# A helical minibinder on a clostridial Spo0A homolog

The surface this binder covers lies on a Stage 0 sporulation protein A homolog from Clostridia. It combines helical segments, a loop and a little strand, mixing aromatic and aliphatic side chains with charged ones. The binder has 85 residues.

Target sequence: MIRWIGRGDHMTRLLIWEPNEQITRKIQELLKKEDYELCTMSETDDFAAVPEDDMPLMVVMDARMRWSLCRPLLDECRKQGLPVLFLTADKHASAHDHLKALYAGNCDVATLPLQAKQLRSKLTALGGTQPTGRALQVDEEERVAMLDGRRVELTAQEMALLLALMEKPDTPVSREQLLRKAWGYQSIGETRTVDVHVQRLRKKLGCEYIETVYKCGYRLRLA

Starting binder: MESSEESEEAERELEAMLAEIRSGAASEEEMRRMFDYAFYAYPGEMFSSDEARRFERERRSGDPDEFRKVLIRFIEALLRAIRRR

Computed backbone of the complex, before any changes:
Amino acid sequence: MIRWIGRGDHMTRLLIWEPNEQITRKIQELLKKEDYELCTMSETDDFAAVPEDDMPLMVVMDARMRWSLCRPLLDECRKQGLPVLFLTADKHASAHDHLKALYAGNCDVATLPLQAKQLRSKLTALGGTQPTGRALQVDEEERVAMLDGRRVELTAQEMALLLALMEKPDTPVSREQLLRKAWGYQSIGETRTVDVHVQRLRKKLGCEYIETVYKCGYRLRLA
Amino acid sequence: MESSEESEEAERELEAMLAEIRSGAASEEEMRRMFDYAFYAYPGEMFSSDEARRFERERRSGDPDEFRKVLIRFIEALLRAIRRR
């Protein structure tokens, strides 16, 4: 059963997969006064069945998970573009490199036993790190975006919006410019429409790819 | 491996991975992930440093058919090590 502990608009939702209850309790204690909403996942939970409204923004998982559990969890994490923090007792750099290669997305490794500073620092870095998928490819004719092998179908308007953002990656584009570029010049009075479509595009691509830049508009974040 | 039950689970896991690899059901990308998982999950206690370095070199093959052969040999070596214990 996936359960969320603590909820707020500004809180980062963190999913914890850790069969050792002592380690789970330690994570909860170390993050108690931080801006994280915590959820634990058991071996029998199906991460793919999590509603989009309940989807976490980050995952912490024990690296000793068996392949049959690890594979579908990481596949879903890749599909959603989620940052992953692996927990392992292995301190060797080669072991950490294999874990990072296994996920091949936005991830890091924390060594057990956990220390508050290490955990908080790594979670902050992962939450501030831009999209794990550096390769964004689009097929305008088929209205498909490809994100690290994940195929995403877009409506005509969503594709137009994405293309407008792609003209200058990492550069904010105002709502008015997006309206003109993606909806046409005569759509000046409907800037709220841009916000709605940005949210739809975020749900499809992953929230890390499109950043709201306060008072400036939106920008596409690529590496 | 600390228990007989854990050894049996490891053996079942590795055999299931082999079956998927041999049948051709696993893509090249999936096979490379299986390698990273298995290399991490079944530590060098089962391999000497020289064996581990040899597998690391061999895994860099760009040819999917050659990589499949390397992965099969790697998992079979892990199974032999587990069964000897």

All structures and outcomes here are predictions from a structural model, plausible but untested by experiment.

At the start, the binder's first helix lies against target Arg66 and Trp67, its second reaches from Trp67 to target His98 and Leu102, and its third also touches His98. Each step makes several substitutions in the running best, initially the starting binder, and is compared with it. Substitutions always refer to the binder.

## Step 1: Met17Ala + Arg33Ala + Phe39Ala

This combination brings a large predicted loss. In the starting binder, Met17 in the first helix rests on target Trp67. In the second helix, Arg33 forms a salt bridge with target Asp75 and lies against target Arg78 and Leu102, while Phe39 covers target His98. The variant cannot be placed reliably, probably because alanine's methyl group replaces too little of this surface.

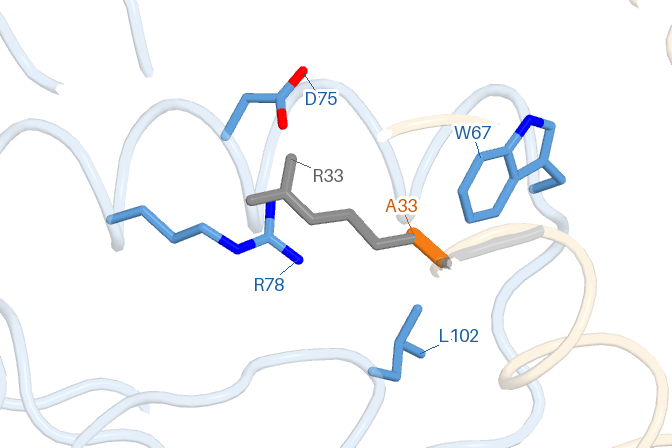
Arg33Ala overlaid on the earlier pose near target Trp67, Asp75, Arg78 and Leu102, with the old side chain gray, the new one orange and target residues blue. Dashes in these pictures mark polar contacts in a single prediction; the text counts only contacts that most of the models share.

## Step 2: Glu9Asp + Arg33Tyr + Phe39Leu

The variant ranks worse. It adopts a different pose, with Tyr33 hydrogen bonding to the backbone of target Ala63 and Met65 and nestling among Trp67, Cys70, Leu99 and Leu102. The salt bridge to target Asp75 is gone, Asp9 lacks the one Glu9 makes with target Arg66, and Leu39 leaves target His98. A well-buried new ring apparently does not compensate.

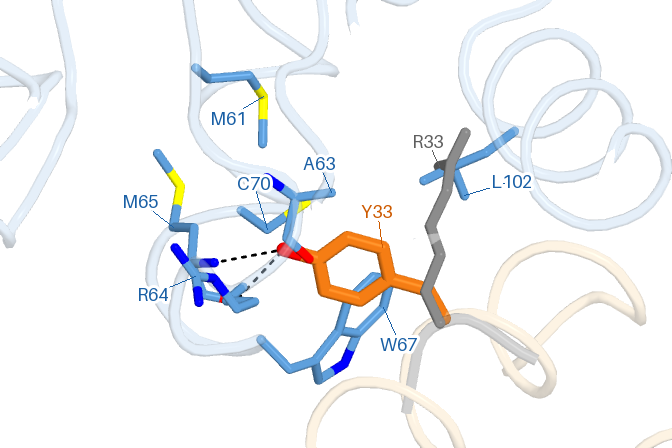
Arg33Tyr near target Ala63, Met65, Trp67 and Leu102, with the old binder overlaid on the new pose.

## Step 3: Glu20Leu + Phe39Asn + Glu56Leu

The change is computed to be strongly unfavorable, and no dependable pose emerges. Leucine can reproduce neither Glu20's salt bridge with target Arg71 nor the hydrogen bond from Glu56, in the third helix, to target His98. Asparagine also offers that histidine less surface than Phe39 does, so two of its partners may be weakened together.

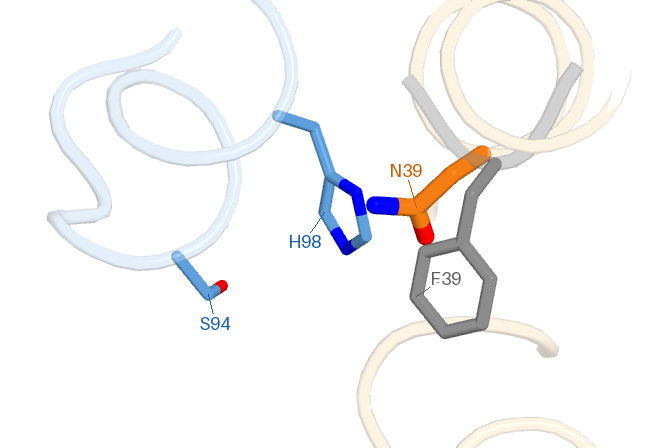
Phe39Asn overlaid on the earlier pose near target Ser94 and His98.

## Step 4: Ala19Ser + Arg33Asp + Ser61Thr

These substitutions give a predicted loss. Binder positions 19 and 61 have no lasting contact before or after. Asp33 pairs with target Arg78 instead of Asp75 and touches target Trp67 and Leu102, but the binder shifts and its Met17 comes off Trp67. Reversing the charge removes a potential repulsion, yet the shorter side chain may need a less suitable pose to reach its partner.

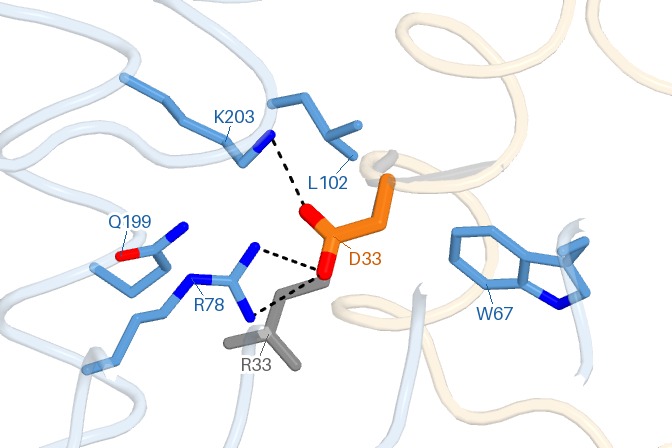
Arg33Asp near target Trp67, Arg78 and Leu102, with the old binder overlaid on the new pose.

## Step 5: Met34Glu + Phe39Tyr + Tyr40Arg

The design ranks far worse, and its placement is uncertain. In the running best, Met34 leans on target Trp67, and Tyr40 sits among target Ala63, Ala95 and Leu99 while hydrogen bonding to Thr88. Putting charges into both largely nonpolar settings is probably costly. The hydroxyl added at position 39 cannot be judged separately.

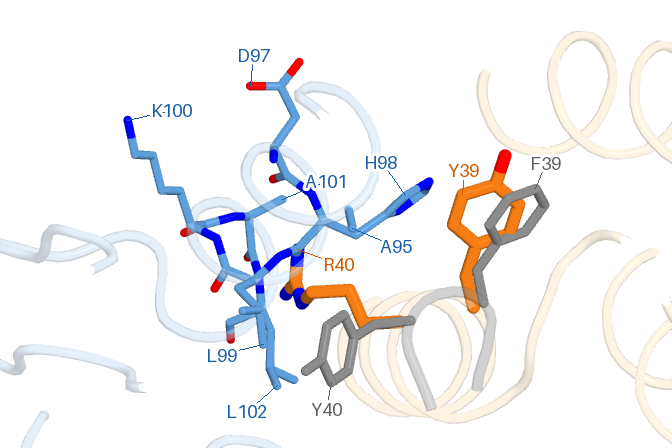
Tyr40Arg and Phe39Tyr overlaid on the earlier pose near target Ala95, His98, Leu99 and Leu102.

## Step 6: Ala41Arg + Phe47Leu + Ser61Thr

The result is a predicted gain, and this variant becomes the running best. Ala41, in the second helix, has no persistent target contact, whereas Arg41 reaches the backbone of target Arg64 with a hydrogen bond. Backbone carbonyls are good acceptors for arginine, even beside a positive side chain. This bond is a plausible contributor, although the loop substitutions at 47 and 61, neither steadily touching the target, could also matter.

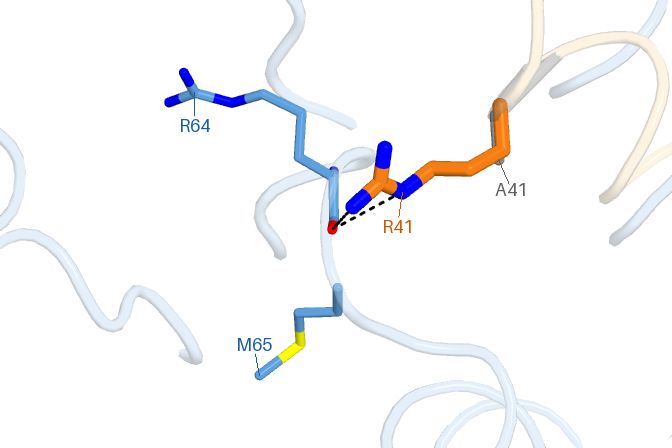
Ala41Arg beside target Arg64 and Met65.

## Step 7: Glu20Ser + Glu29Arg + Phe39Met

This set ranks better, and all three substitutions are carried forward into the new running best. Met39 takes over from phenylalanine against target His98, a role suited to its flexible, polarizable side chain. Ser20 gives up the salt bridge to target Arg71, and position 29 has no regular partner in either form. The contacts do not explain the gain, but they show that this salt bridge is dispensable here.

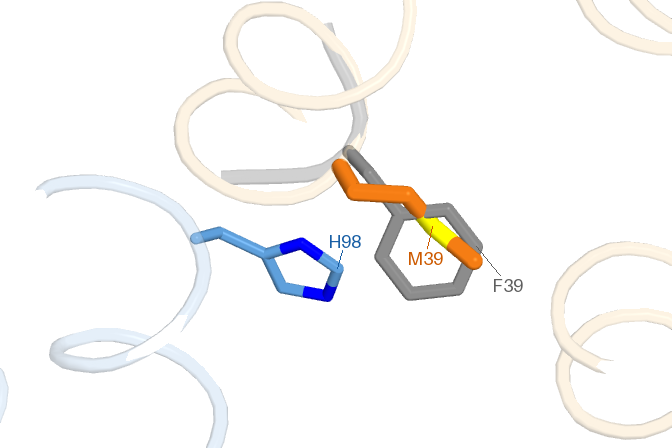
Phe39Met beside target His98.

## Step 8: Arg33Leu + Arg41Lys + Tyr42Phe

A large predicted loss follows. Leu33 contacts target Trp67 and Leu102 but cannot pair with Asp75. Lys41 keeps the backbone bond to target Arg64, and Phe42 loses only a glancing contact with target Arg66. Binder Glu13 now rests on Arg66, while binder Arg29 approaches the similarly charged target Arg78. The missing salt bridge and new repulsion may both contribute.

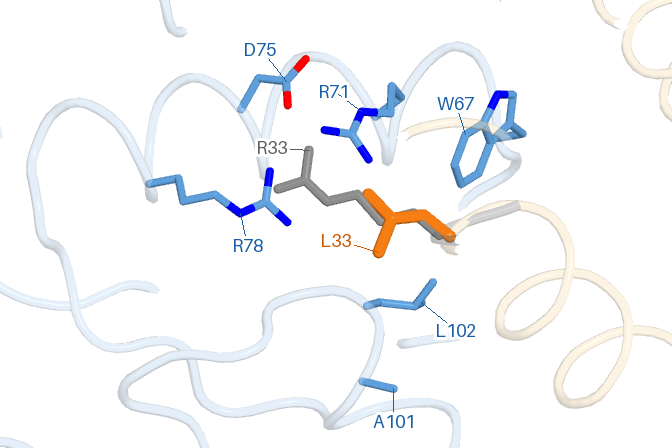
Arg33Leu among target Trp67, Asp75, Arg78 and Leu102.

## Step 9: Glu9Asp + Arg33Asp + Met39Phe

The variant ranks far below the running best. Asp9 retains the salt bridge to target Arg66, Asp33 again pairs with target Arg78, and binder Phe39 and Phe35 both meet target His98. However, binder Tyr40 leaves target Thr88 to bond with the backbone of Ala63, and binder Arg29 nears Arg78. Losing the Asp75 and Thr88 interactions may outweigh the additions.

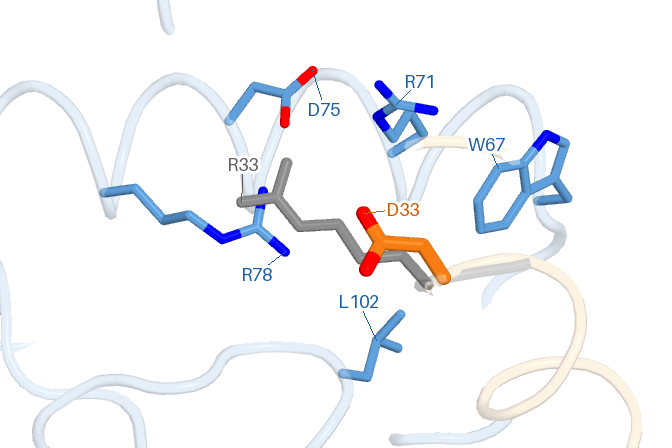
Arg33Asp among target Trp67, Asp75, Arg78 and Leu102.

## Step 10: Ala10Gln + Arg33Ala + Tyr37Met

Together these are computed to be highly unfavorable, leaving the pose unresolved. Tyr37, in the second helix, fits among target Arg66, Trp67, Cys70 and Leu102 and hydrogen bonds to the Trp67 backbone. Methionine lacks both its ring and its hydroxyl, and Ala33 cannot form a salt bridge. The effect of enlarging Ala10, which only grazes target Arg66, is unclear.

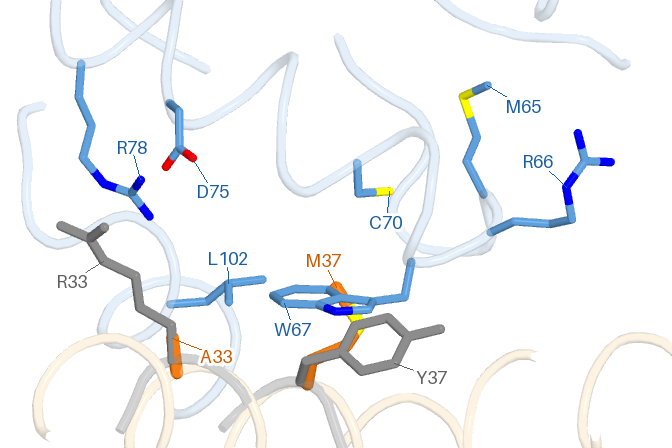
Tyr37Met and Arg33Ala with target Trp67, Cys70, Asp75 and Leu102.

## Step 11: Glu13Asn + Met34Tyr + Met39Glu

The predicted loss is large, with no credible pose. Glu13, in the first helix, lies against target Trp67 and bonds to its backbone, which the shorter asparagine may not reach. Tyr34 introduces a rigid ring beside the same tryptophan, and Glu39 replaces nonpolar cover for target His98 with a charge. Any of these could be responsible.

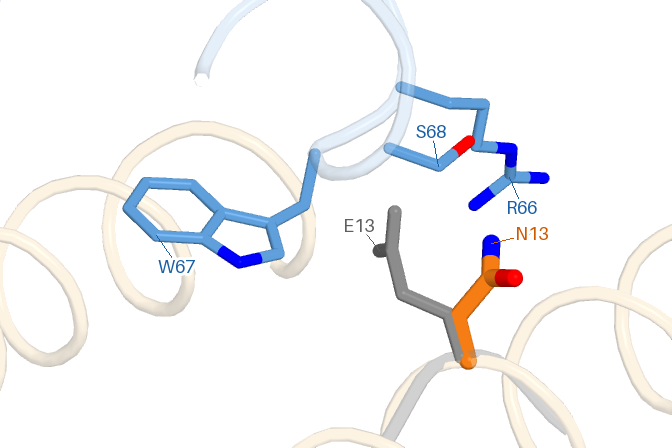
Glu13Asn overlaid on the earlier pose near target Arg66, Trp67 and Ser68.

## Step 12: Met17Phe + Met34Phe + Tyr37Val

This design ranks much worse and finds no settled position. All three original residues touch target Trp67. Phenylalanines remain hydrophobic but may conform to the indole less readily than methionines, while valine lacks Tyr37's reach and hydrogen bond. Shape seems to matter here as well as hydrophobicity.

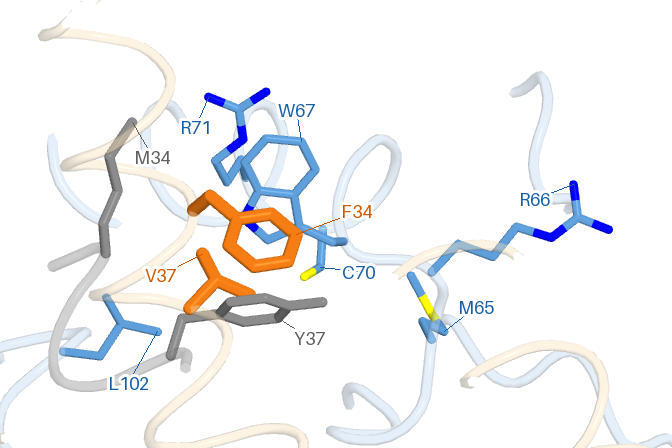
Tyr37Val and Met34Phe with target Arg66, Trp67, Cys70 and Leu102.

## Step 13: Arg33Ile + Glu56Gly + Arg59Ile

The outcome is a large predicted loss. Ile33 touches target Trp67 and Leu102 without a salt bridge. In the third helix, Gly56 loses the hydrogen bond to target His98, and Ile59 loses Arg59's faint contact with it. The pose shifts, separating binder Asp36 from its packing on His98 and binder Tyr37 from Leu102. The lost polar links may help hold the helices in register.

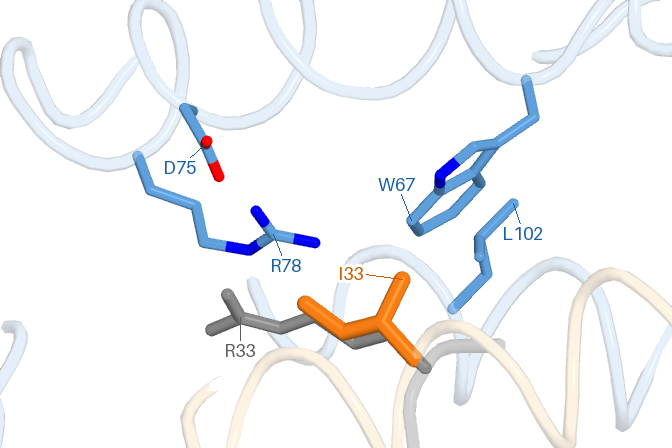
Arg33Ile among target Trp67, Asp75, Arg78 and Leu102.

## Step 14: Glu30Asn + Tyr40Lys + Arg59Ser

These changes are computed to be very unfavorable, and the variant has no well-defined pose. In the running best, Glu30 and Arg59 merely brush target Trp67 and His98, respectively. Suspicion therefore falls on Lys40, which, like arginine earlier, substitutes a charged chain for a ring in the mostly nonpolar pocket around target Leu99.

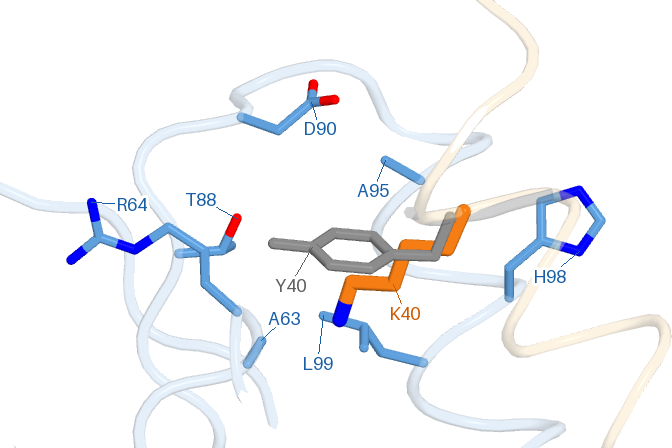
Tyr40Lys overlaid on the earlier pose near target Ala63, Thr88, Ala95 and Leu99.

## Step 15: Glu13Trp + Met34Leu + Tyr37Met

The variant ranks far worse, with its position on the target in doubt. Bulky Trp13 and nonpolar Met37 replace side chains that hydrogen bond to the backbone of target Trp67, and Leu34 adds a branch beside its ring. Extra hydrophobic surface probably cannot stand in for those directional bonds.

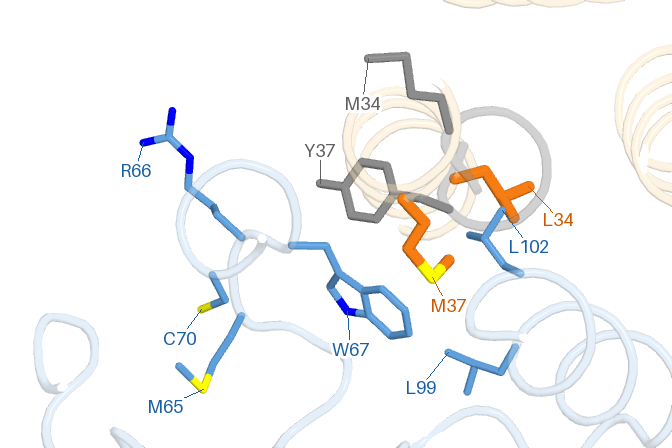
Tyr37Met and Met34Leu with target Arg66, Trp67, Cys70 and Leu102.

## Step 16: Arg33Val + Arg41Asp + Arg59Thr

Replacing these arginines gives a large predicted loss and no trustworthy pose. Val33 cannot pair with target Asp75, and Asp41 cannot donate a hydrogen bond to the backbone of target Arg64. Thr59 alters only a marginal contact. A negative charge near target Arg66 might seem helpful, but does not rescue this combination.

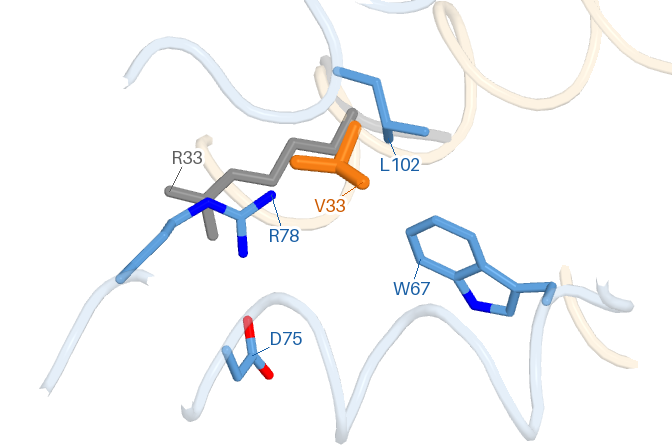
Arg33Val overlaid on the earlier pose near target Trp67, Asp75, Arg78 and Leu102.

## Step 17: Tyr40Arg + Arg41His + Glu56Lys

This combination is computed to be markedly unfavorable, and its binding mode remains uncertain. Arg40 again brings charge to the tyrosine's pocket. His41 may be too short to reach the backbone of target Arg64, and Lys56 reverses the charge of a hydrogen-bonding partner of target His98.

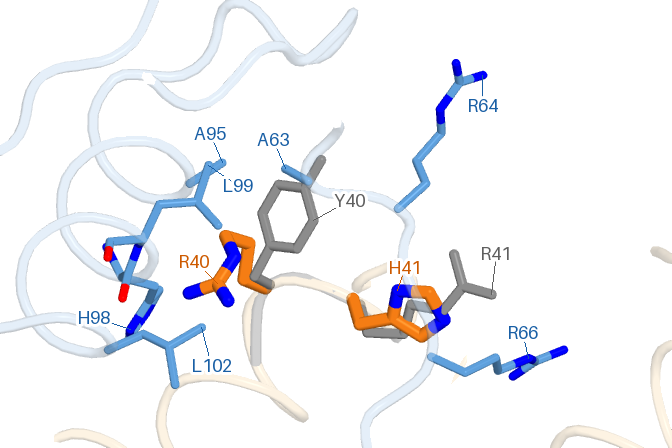
Tyr40Arg and Arg41His overlaid on the earlier pose near target Ala63, Arg64, His98 and Leu99.

## Step 18: Glu6Trp + Tyr37Leu + Arg41Asn

The design ranks much worse and cannot be positioned with confidence. Glu6, in the first helix, has no sustained target contact to lose. Leu37 lacks the hydroxyl for bonding to the backbone of target Trp67, and Asn41 has less reach toward target Arg64 than arginine. Both changes plausibly loosen the hold on this stretch of target.

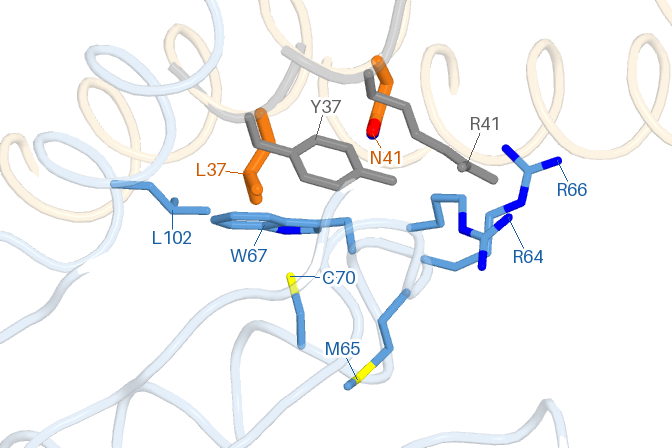
Tyr37Leu and Arg41Asn with target Arg64, Arg66, Trp67 and Leu102.

## The resulting design

The overall best is the design from step 7, carrying Glu20Ser + Glu29Arg + Phe39Met + Ala41Arg + Phe47Leu + Ser61Thr. It ranks better than the start, and its interface is predicted with confidence.

Final binder: MESSEESEEAERELEAMLASIRSGAASEREMRRMFDYAMYRYPGEMLSSDEARRFERERRTGDPDEFRKVLIRFIEALLRAIRRR

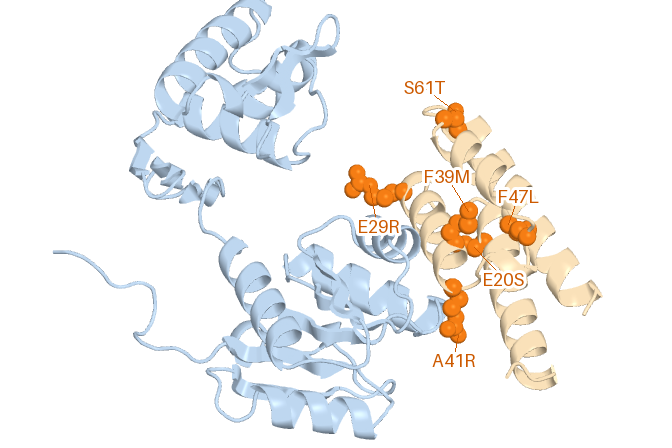
The whole final complex, with the target pale blue, the binder pale orange and side chains that differ from the start as orange spheres.

## What this target wants from a binder

Since no substitution is tested alone, these preferences are inferences. The predictions favor an interface carried by the binder's second helix, with tyrosines at 37 and 40. Each combines ring packing with a hydrogen bond, to the target's Trp67 backbone and Thr88, respectively. Position 33 favors arginine, which pairs with target Asp75 while lying along Leu102. Every variant replacing one of these three ranks worse.

Around target Trp67, the predictions favor flexible methionines at binder positions 17 and 34 and glutamate at 13, with binder Glu9 pairing with target Arg66. Target His98 is suited by methionine at 39 and hydrogen bonds from binder Asp36 and Glu56. Position 41 favors a long donor, arginine, that reaches the backbone of target Arg64.

The predictions argue against a positive charge at 40, aliphatic replacements at 37, and short, acidic or hydrophobic substitutes at 33. Exchanging several polar links for hydrophobic bulk is likewise computed to be unfavorable.